An antibody Fv against 4a-hydroxytetrahydrobiopterin dehydratase

The binder covers a surface formed mainly by two helical stretches of 4a-hydroxytetrahydrobiopterin dehydratase from Acidobacteriota. Alanines and other nonpolar residues share this surface with charged arginine, lysine and glutamate side chains.

The target sequence, which may be one domain of the protein, is: MTWIEKDNALEREIRTPDFLSAFNLVSRLVAPAEALNHHPDVAFGWGYVRIRLTTHDAGGLTDKDRTLAARIDEAIKPFAG

The starting antibody Fv is: VH: DVQLQESGPSLVKPSQTLSLTCSVTGDFINILFWSWIRKFPGNRLEYMGYVLNNIVKEYNPSLKSRISITRDTSKNQYYLDLNSVTTEDTATYYCANLTGSYWGQGTLVTVSA VL: DIVLTQSPATLSVTPGNSVSLSCRASQSVYLVLHWYQQKSHESPRLLIKAVDERMSGIPSRFSGSGSGTDFTLSINSVETEDFGMYFCQQVFTDHYTFGGGTKLEIK

Folding the sequences together gives this model.
């Protein structure tokens, strides 16, 4: 699953086996967000994580969003398989 | 404000386990993520690994079989254990928060027979 | 591993002059590149995160630029307190790596 541009944001959904694995995936987003000082909106539940990236001050997408998307892809590689 | 202090032995014999403690005081919001970094003779820095509250652990692949980073939240302490050391593990060891904005003062550990 | 190559290894400068330090990555790290300073007998100090975001308390004479594989730390009008080691760090992958460092010394 790749990032989809929608409503001036980048969105990605990842399927997970259960709620614990979803939580583990969300925890792996912290280091990327802190490294860039740029933070995603995240929703998760049993079997899924949804990530939304946008720059609220800009009213849409910036290079920070695209960079964070690439960094998140690196951080969640173990879950994408 | 956050303060970090490394402690542990300054001399360890080859084949032993190097065990260090990082004690943290001050602003506790930053104690969820801690890392260990070492500086070899010759000014080369090596990131050893980090932990998030025992949920996420990322270790340097070259150390993965020998390293353990753990925490004791009741004492605000983080631990480094490096097994089976050799003279090549001689370095100054630092603890730091994940983002690198706070560092301990460093402790020199010499591995020598 | 992502290898970061810093050049020059040593840079001699007279206070008041400006310098640029180079960091080159073996593959793209996008903007996920930090700069540290380490003075003699001190711990490393984070100067700039994410290429160009100066940390609180860092003088404005420090600035960073670059993207992808080529990065630069610039110091305008070097002061005597700036001498020491400078390291770049990539945190784009979960295996963080540092460059070999540049020693900034008085001419």

Binder residues carry the prefix H: for the heavy chain or L: for the light chain, and target residues have no prefix. Numbering runs sequentially along each chain, without an antibody scheme. All structures and shifts in binding described here come from computation, and none has been measured.

In the starting model, the heavy chain lies along the stretch from Phe23 to Glu34, while the light chain covers the end of that helix and the other from Lys64 to Glu74. Salt bridges join H:Glu58 to Arg28, L:Glu53 to Lys64 and L:Asp94 to Arg71.

The first variant makes the change L:Val91→Leu in CDR-L3, and predicted affinity is higher than at the start. Both residues make a backbone hydrogen bond to Arg71, but the longer leucine also reaches Ala35, whose methyl group is a natural partner for a nonpolar side chain. L:Lys49 and L:Glu53 gain contacts with Asn37 as well. This becomes the best design so far.

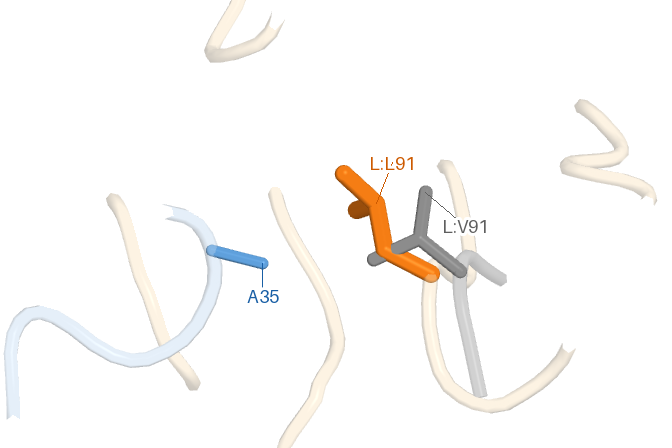
L:Val91→Leu beside Ala35, with the old side chain in gray, the new one in orange and the target in blue. Only one of the repeated predictions is pictured each time, with dashes for its possible hydrogen bonds; the description keeps to bonds found in a majority of the models.

Combining H:Phe33→Leu, H:Thr99→Asn and L:Lys49→Phe is expected to reduce affinity relative to that design. In CDR-H1, leucine keeps the contacts with Val30 and Ala31 and adds Glu34, while the asparagine in CDR-H3 nearly loses threonine's contact with Glu34. The framework phenylalanine still meets Asn37, but leaves Ala35 and cannot replace lysine's hydrogen bond to the Glu34 backbone. The variant does not separate these effects, and it is dropped.

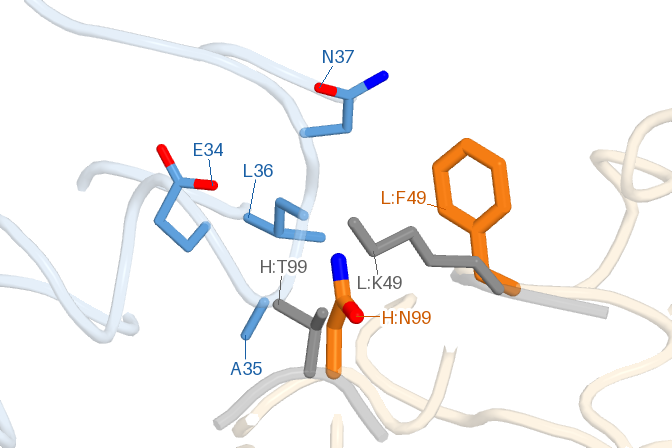
L:Lys49→Phe and H:Thr99→Asn with Glu34, Ala35, Leu36 and Asn37.

With H:Asn53→Val in CDR-H2, the binder comes out behind in the prediction. Neither side chain holds a steady contact with the target. Elsewhere, H:Leu52 gains Val30, while L:Ala50 leaves Leu36 and L:Glu53 loses its hydrogen bond to Asn37. The effect is probably indirect, perhaps through loop shape, and asparagine stays.

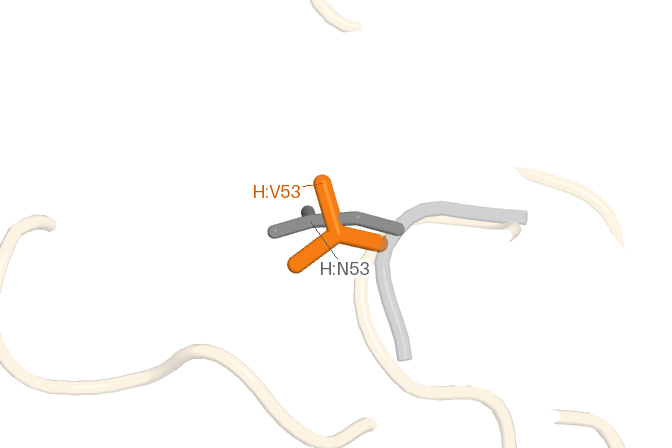
H:Asn53→Val, with no target residue near enough to show.

H:Thr99→Asn on its own is predicted to bind more weakly. Threonine rests against Glu34, whereas asparagine only grazes it, and no other contact changes. Threonine's branched shape and methyl group may fit better against the carbon portion of the glutamate, and it is retained.

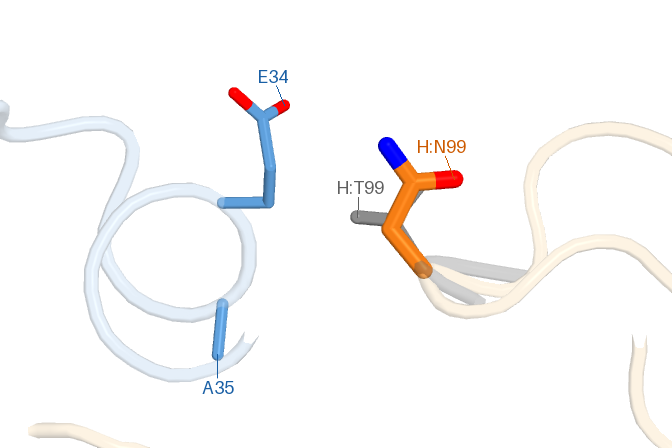
H:Thr99→Asn near Glu34 and Ala35.

The next variant joins H:Trp34→Arg, L:Val32→Tyr and L:Met55→Glu, and it comes out ahead in the prediction. In CDR-L1, valine only brushes Ala35 and Thr67. Tyrosine spans both helices, touching Pro32, Ala35, Leu36, Thr67 and Arg71, and forms a hydrogen bond to the Pro32 backbone. A broad ring with a polar tip suits such a site.

The other two positions, in CDR-H1 and CDR-L2, have no stable target contact before or after. Surrounding contacts shift too: H:Ile55 gains a backbone hydrogen bond to Arg28, for example, and L:Lys49 loses its bond to Glu34. Tyrosine is a plausible contributor, but no variant isolates it, so the credit belongs to the set. All three changes are carried forward.

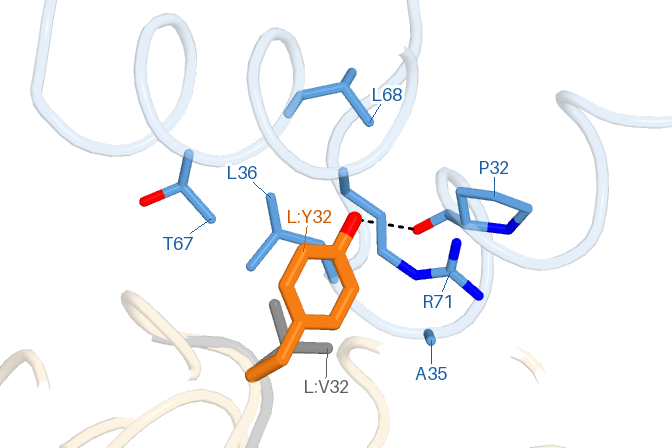
L:Val32→Tyr among Pro32, Ala35, Leu36, Thr67, Leu68 and Arg71.

When H:Phe33→Tyr, L:Leu31→Ile and L:Phe92→Val are made together, predicted affinity is far lower. In the best design so far, H:Phe33 covers Val30 and Ala31, L:Leu31 meets Asp63, Lys64 and Thr67, and L:Phe92 lies across Ala70, Arg71 and Glu74. The variant cannot be placed reliably on the target, so its contacts are unknown. Disturbing the packing on both helices at once may be too much, and none of the changes is kept.

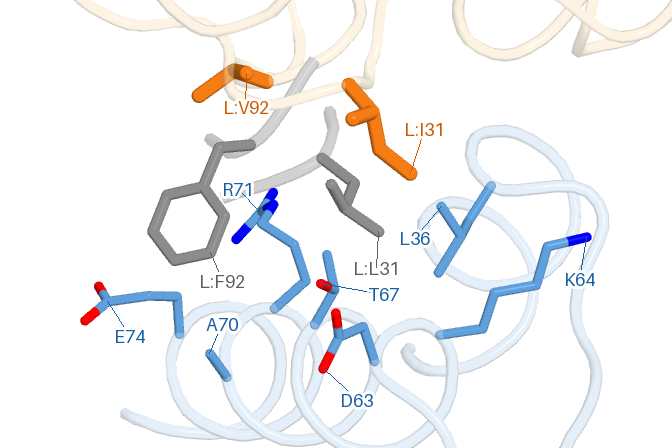
L:Leu31→Ile and L:Phe92→Val with Leu36, Asp63, Lys64, Thr67, Ala70, Arg71 and Glu74.

A variant carrying H:Phe33→Trp, L:Asp94→Arg and L:Tyr96→Phe is predicted to bind more weakly. Tryptophan keeps Val30 but loses Ala31. In CDR-L3, arginine gives up aspartate's salt bridge with Arg71 and, although it reaches Ala75 and Pro78, brings a positive charge close to Arg28. Either ring at L:96 only skims Ala31 and Arg71. The charge reversal is a reasonable suspect, though it is not tested alone, and the set is discarded.

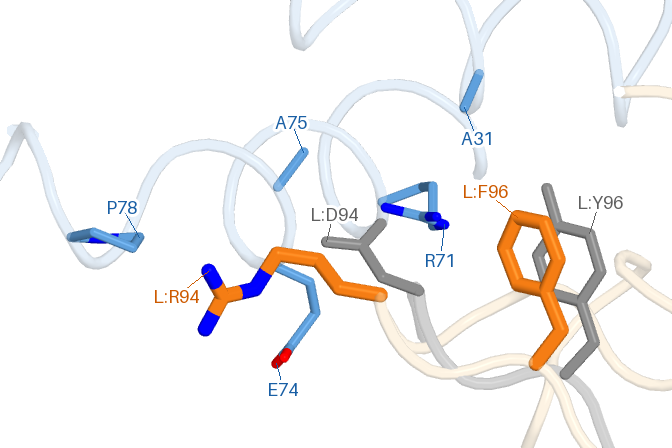
L:Asp94→Arg and L:Tyr96→Phe with Ala31, Arg71, Glu74, Ala75 and Pro78.

H:Leu98→Ala in CDR-H3 is expected to enhance affinity. Leucine touches Ala31 and alanine makes no lasting contact, so the site itself does not explain the gain. Elsewhere, H:Leu52 meets Val30, H:Val56 meets Arg28 and L:Lys49 recovers its hydrogen bond to the Glu34 backbone. In exchange, H:Ile55 loses its bond to Arg28, and L:Leu31 leaves Asp63 and Lys64. Removing bulk may let the surrounding loops settle more favorably. This is now the best design so far.

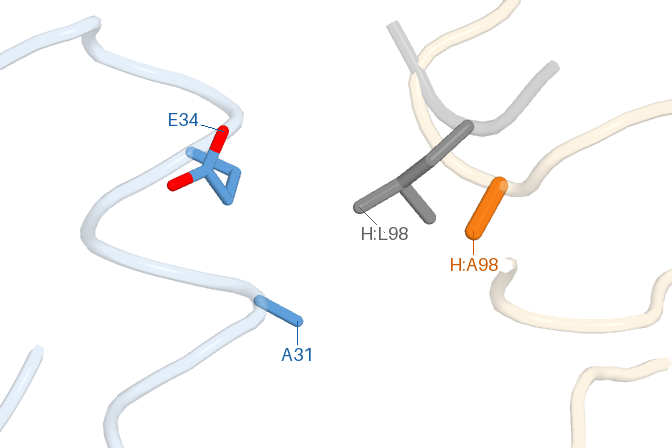
H:Leu98→Ala near Ala31 and Glu34.

H:Asn30→Gly in CDR-H1 leaves predicted affinity about the same. Neither residue engages the target consistently, and although H:Phe33 loses its contact with Val30, there is no clear cost. The change is not adopted.

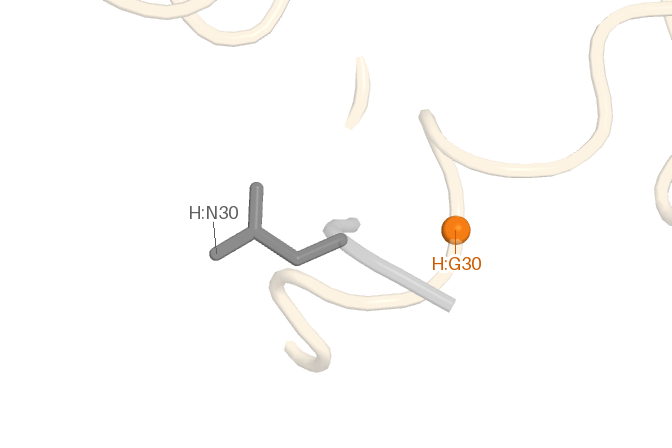
H:Asn30→Gly, with the old binder laid onto the new pose and no target residue near enough to show.

With L:Leu91→Glu, the design is predicted to bind much more weakly. Glutamate keeps both the Ala35 contact and the backbone hydrogen bond to Arg71, but H:Val56, H:Thr99 and L:Thr93 lose Arg28, Glu34 and Glu74, respectively. A likely reason is the cost of drawing a charged group out of water to sit against an alanine. Reaching the same residue does not make two side chains equivalent, and leucine stays.

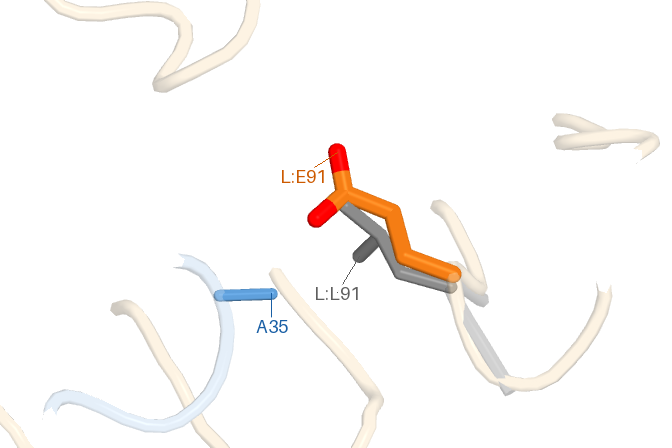
L:Leu91→Glu beside Ala35.

At the same position, L:Leu91→Asn lowers predicted affinity. The bond to Arg71 survives, as suits an interaction made by the backbone, but the Ala35 contact disappears. Together, the four residues seen here suggest a need for both reach and nonpolar character. Only leucine offers both, and it remains.

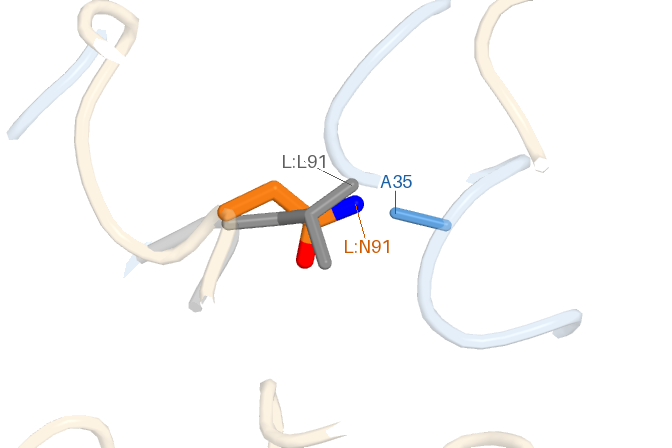
L:Leu91→Asn beside Ala35.

The framework change L:Lys49→Tyr comes out far behind in the prediction. Lysine lies against Ala35 and donates a hydrogen bond to the Glu34 backbone, whereas tyrosine touches and bonds to Asn37. More distant contacts with Phe23, Val30 and Glu74 are also lost. Free carbonyl groups at the end of a helix favor a positive charge, which may be why an aromatic ring is a poor substitute. Lysine is kept.

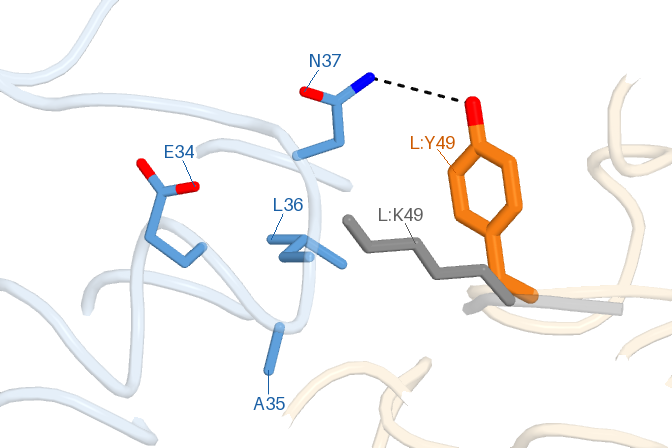
L:Lys49→Tyr with Glu34, Ala35, Leu36 and Asn37.

L:Tyr96→Trp in CDR-L3 is expected to reduce affinity. The larger ring turns a marginal contact with Ala31 into a firm one, and L:Thr93 gains a backbone hydrogen bond to Arg71, while H:Ile55 loses Asn24. These contacts do not readily account for the outcome. Tyrosine stays.

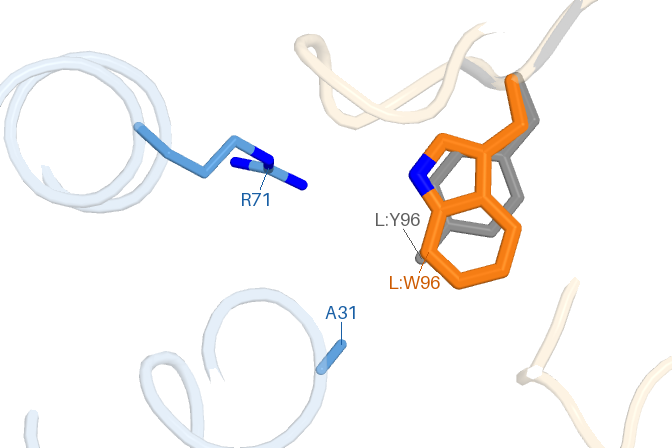
L:Tyr96→Trp near Ala31 and Arg71.

For L:Glu53→Pro in CDR-L2, predicted affinity is lower. The salt bridge with Lys64 disappears and proline offers no steady contact in return, while H:Leu52 and H:Ile55 lose Val30 and Phe23. The missing charge pair is the simplest explanation, though proline may also constrain the backbone. Glutamate is retained.

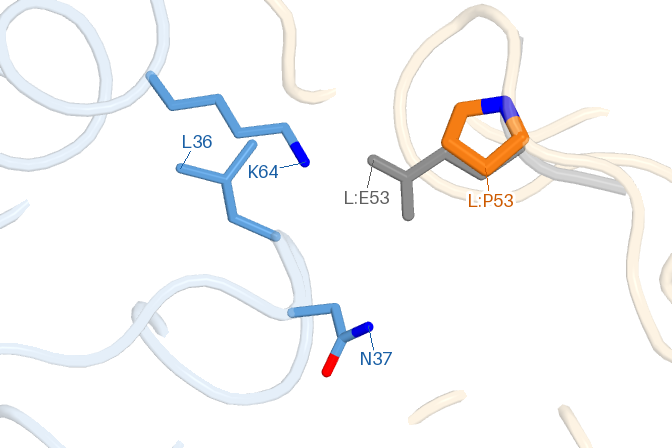
L:Glu53→Pro with Leu36, Asn37 and Lys64.

The variant with L:Thr93→Tyr in CDR-L3 is predicted to bind more weakly. Both residues rest against Glu74, so the ring finds no additional partner. The contacts leave the decline unexplained, and the change is dropped.

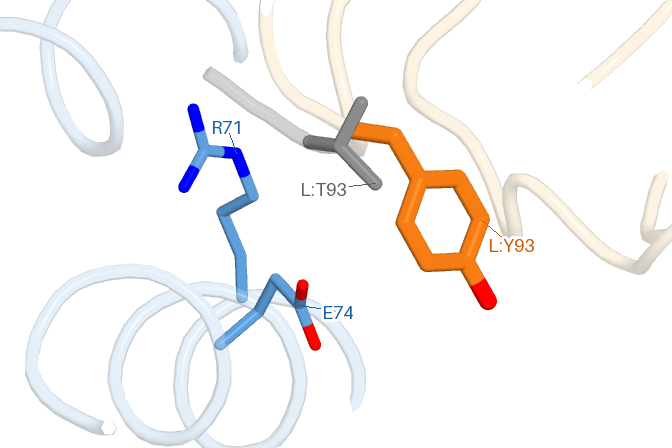
L:Thr93→Tyr near Arg71 and Glu74.

L:Thr93→His comes out behind the best design so far in the prediction. Histidine trades threonine's contact with Glu74 for glancing ones with Arg71 and Glu74. Since two different rings fare worse, the position may prefer a compact side chain, and threonine remains.

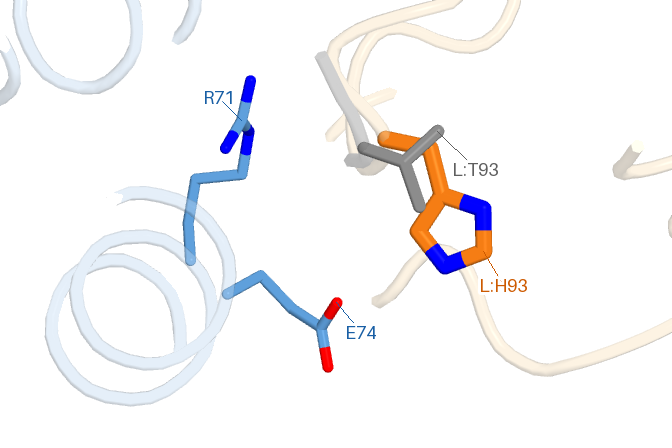
L:Thr93→His near Arg71 and Glu74.

L:Leu31→Phe in CDR-L1 is expected to reduce affinity sharply. Phenylalanine keeps leucine's contact with Thr67 and adds Asp63, while H:Leu52 loses Val30. A rigid ring beside a carboxylate may fit poorly, but these modest differences do not explain so large a drop. Leucine is kept.

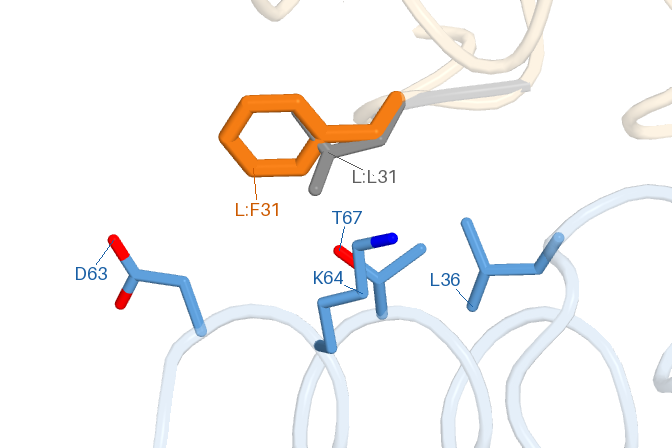
L:Leu31→Phe with Leu36, Asp63, Lys64 and Thr67.

The best design overall carries L:Val91→Leu, H:Trp34→Arg, L:Val32→Tyr, L:Met55→Glu and H:Leu98→Ala. It is predicted to bind far more tightly than the start, and its interface is modelled with confidence.

Its sequence is: VH: DVQLQESGPSLVKPSQTLSLTCSVTGDFINILFRSWIRKFPGNRLEYMGYVLNNIVKEYNPSLKSRISITRDTSKNQYYLDLNSVTTEDTATYYCANATGSYWGQGTLVTVSA VL: DIVLTQSPATLSVTPGNSVSLSCRASQSVYLYLHWYQQKSHESPRLLIKAVDERESGIPSRFSGSGSGTDFTLSINSVETEDFGMYFCQQLFTDHYTFGGGTKLEIK

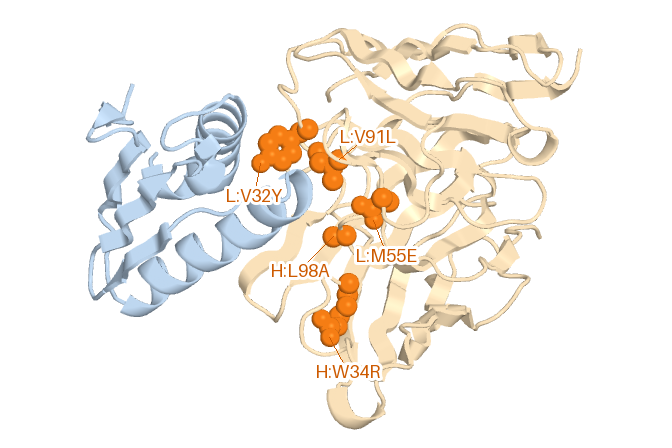
The final complex, with the target in pale blue, the binder in pale orange and the side chains that differ from the start as orange spheres.

The predictions favor a binder that covers the nonpolar patch around Ala35 and reaches across both helices. Leucine suits L:91, and tyrosine at L:32 bridges the helices, although its support comes from a combined change. H:Phe33 on Val30 and Ala31, L:Leu31 on Thr67 and L:Phe92 on Ala70, Arg71 and Glu74 extend the packing, with CDR-H2 reaching as far as Phe23. Compact threonines at H:99 and L:93 suit Glu34 and Glu74, and a small alanine is preferred to leucine at H:98.

Around this packing, the favored design places lysine at L:49 against the Glu34 backbone, and acidic residues at H:58, L:53 and L:94 opposite Arg28, Lys64 and Arg71. The predictions argue against a polar or charged side chain at L:91, proline at L:53, aromatic rings at L:31, L:49 or L:93, and tryptophan at L:96. A positive charge at L:94 is also suspect. On this surface, a larger side chain appears to help only where both its shape and its chemistry match the residues it reaches.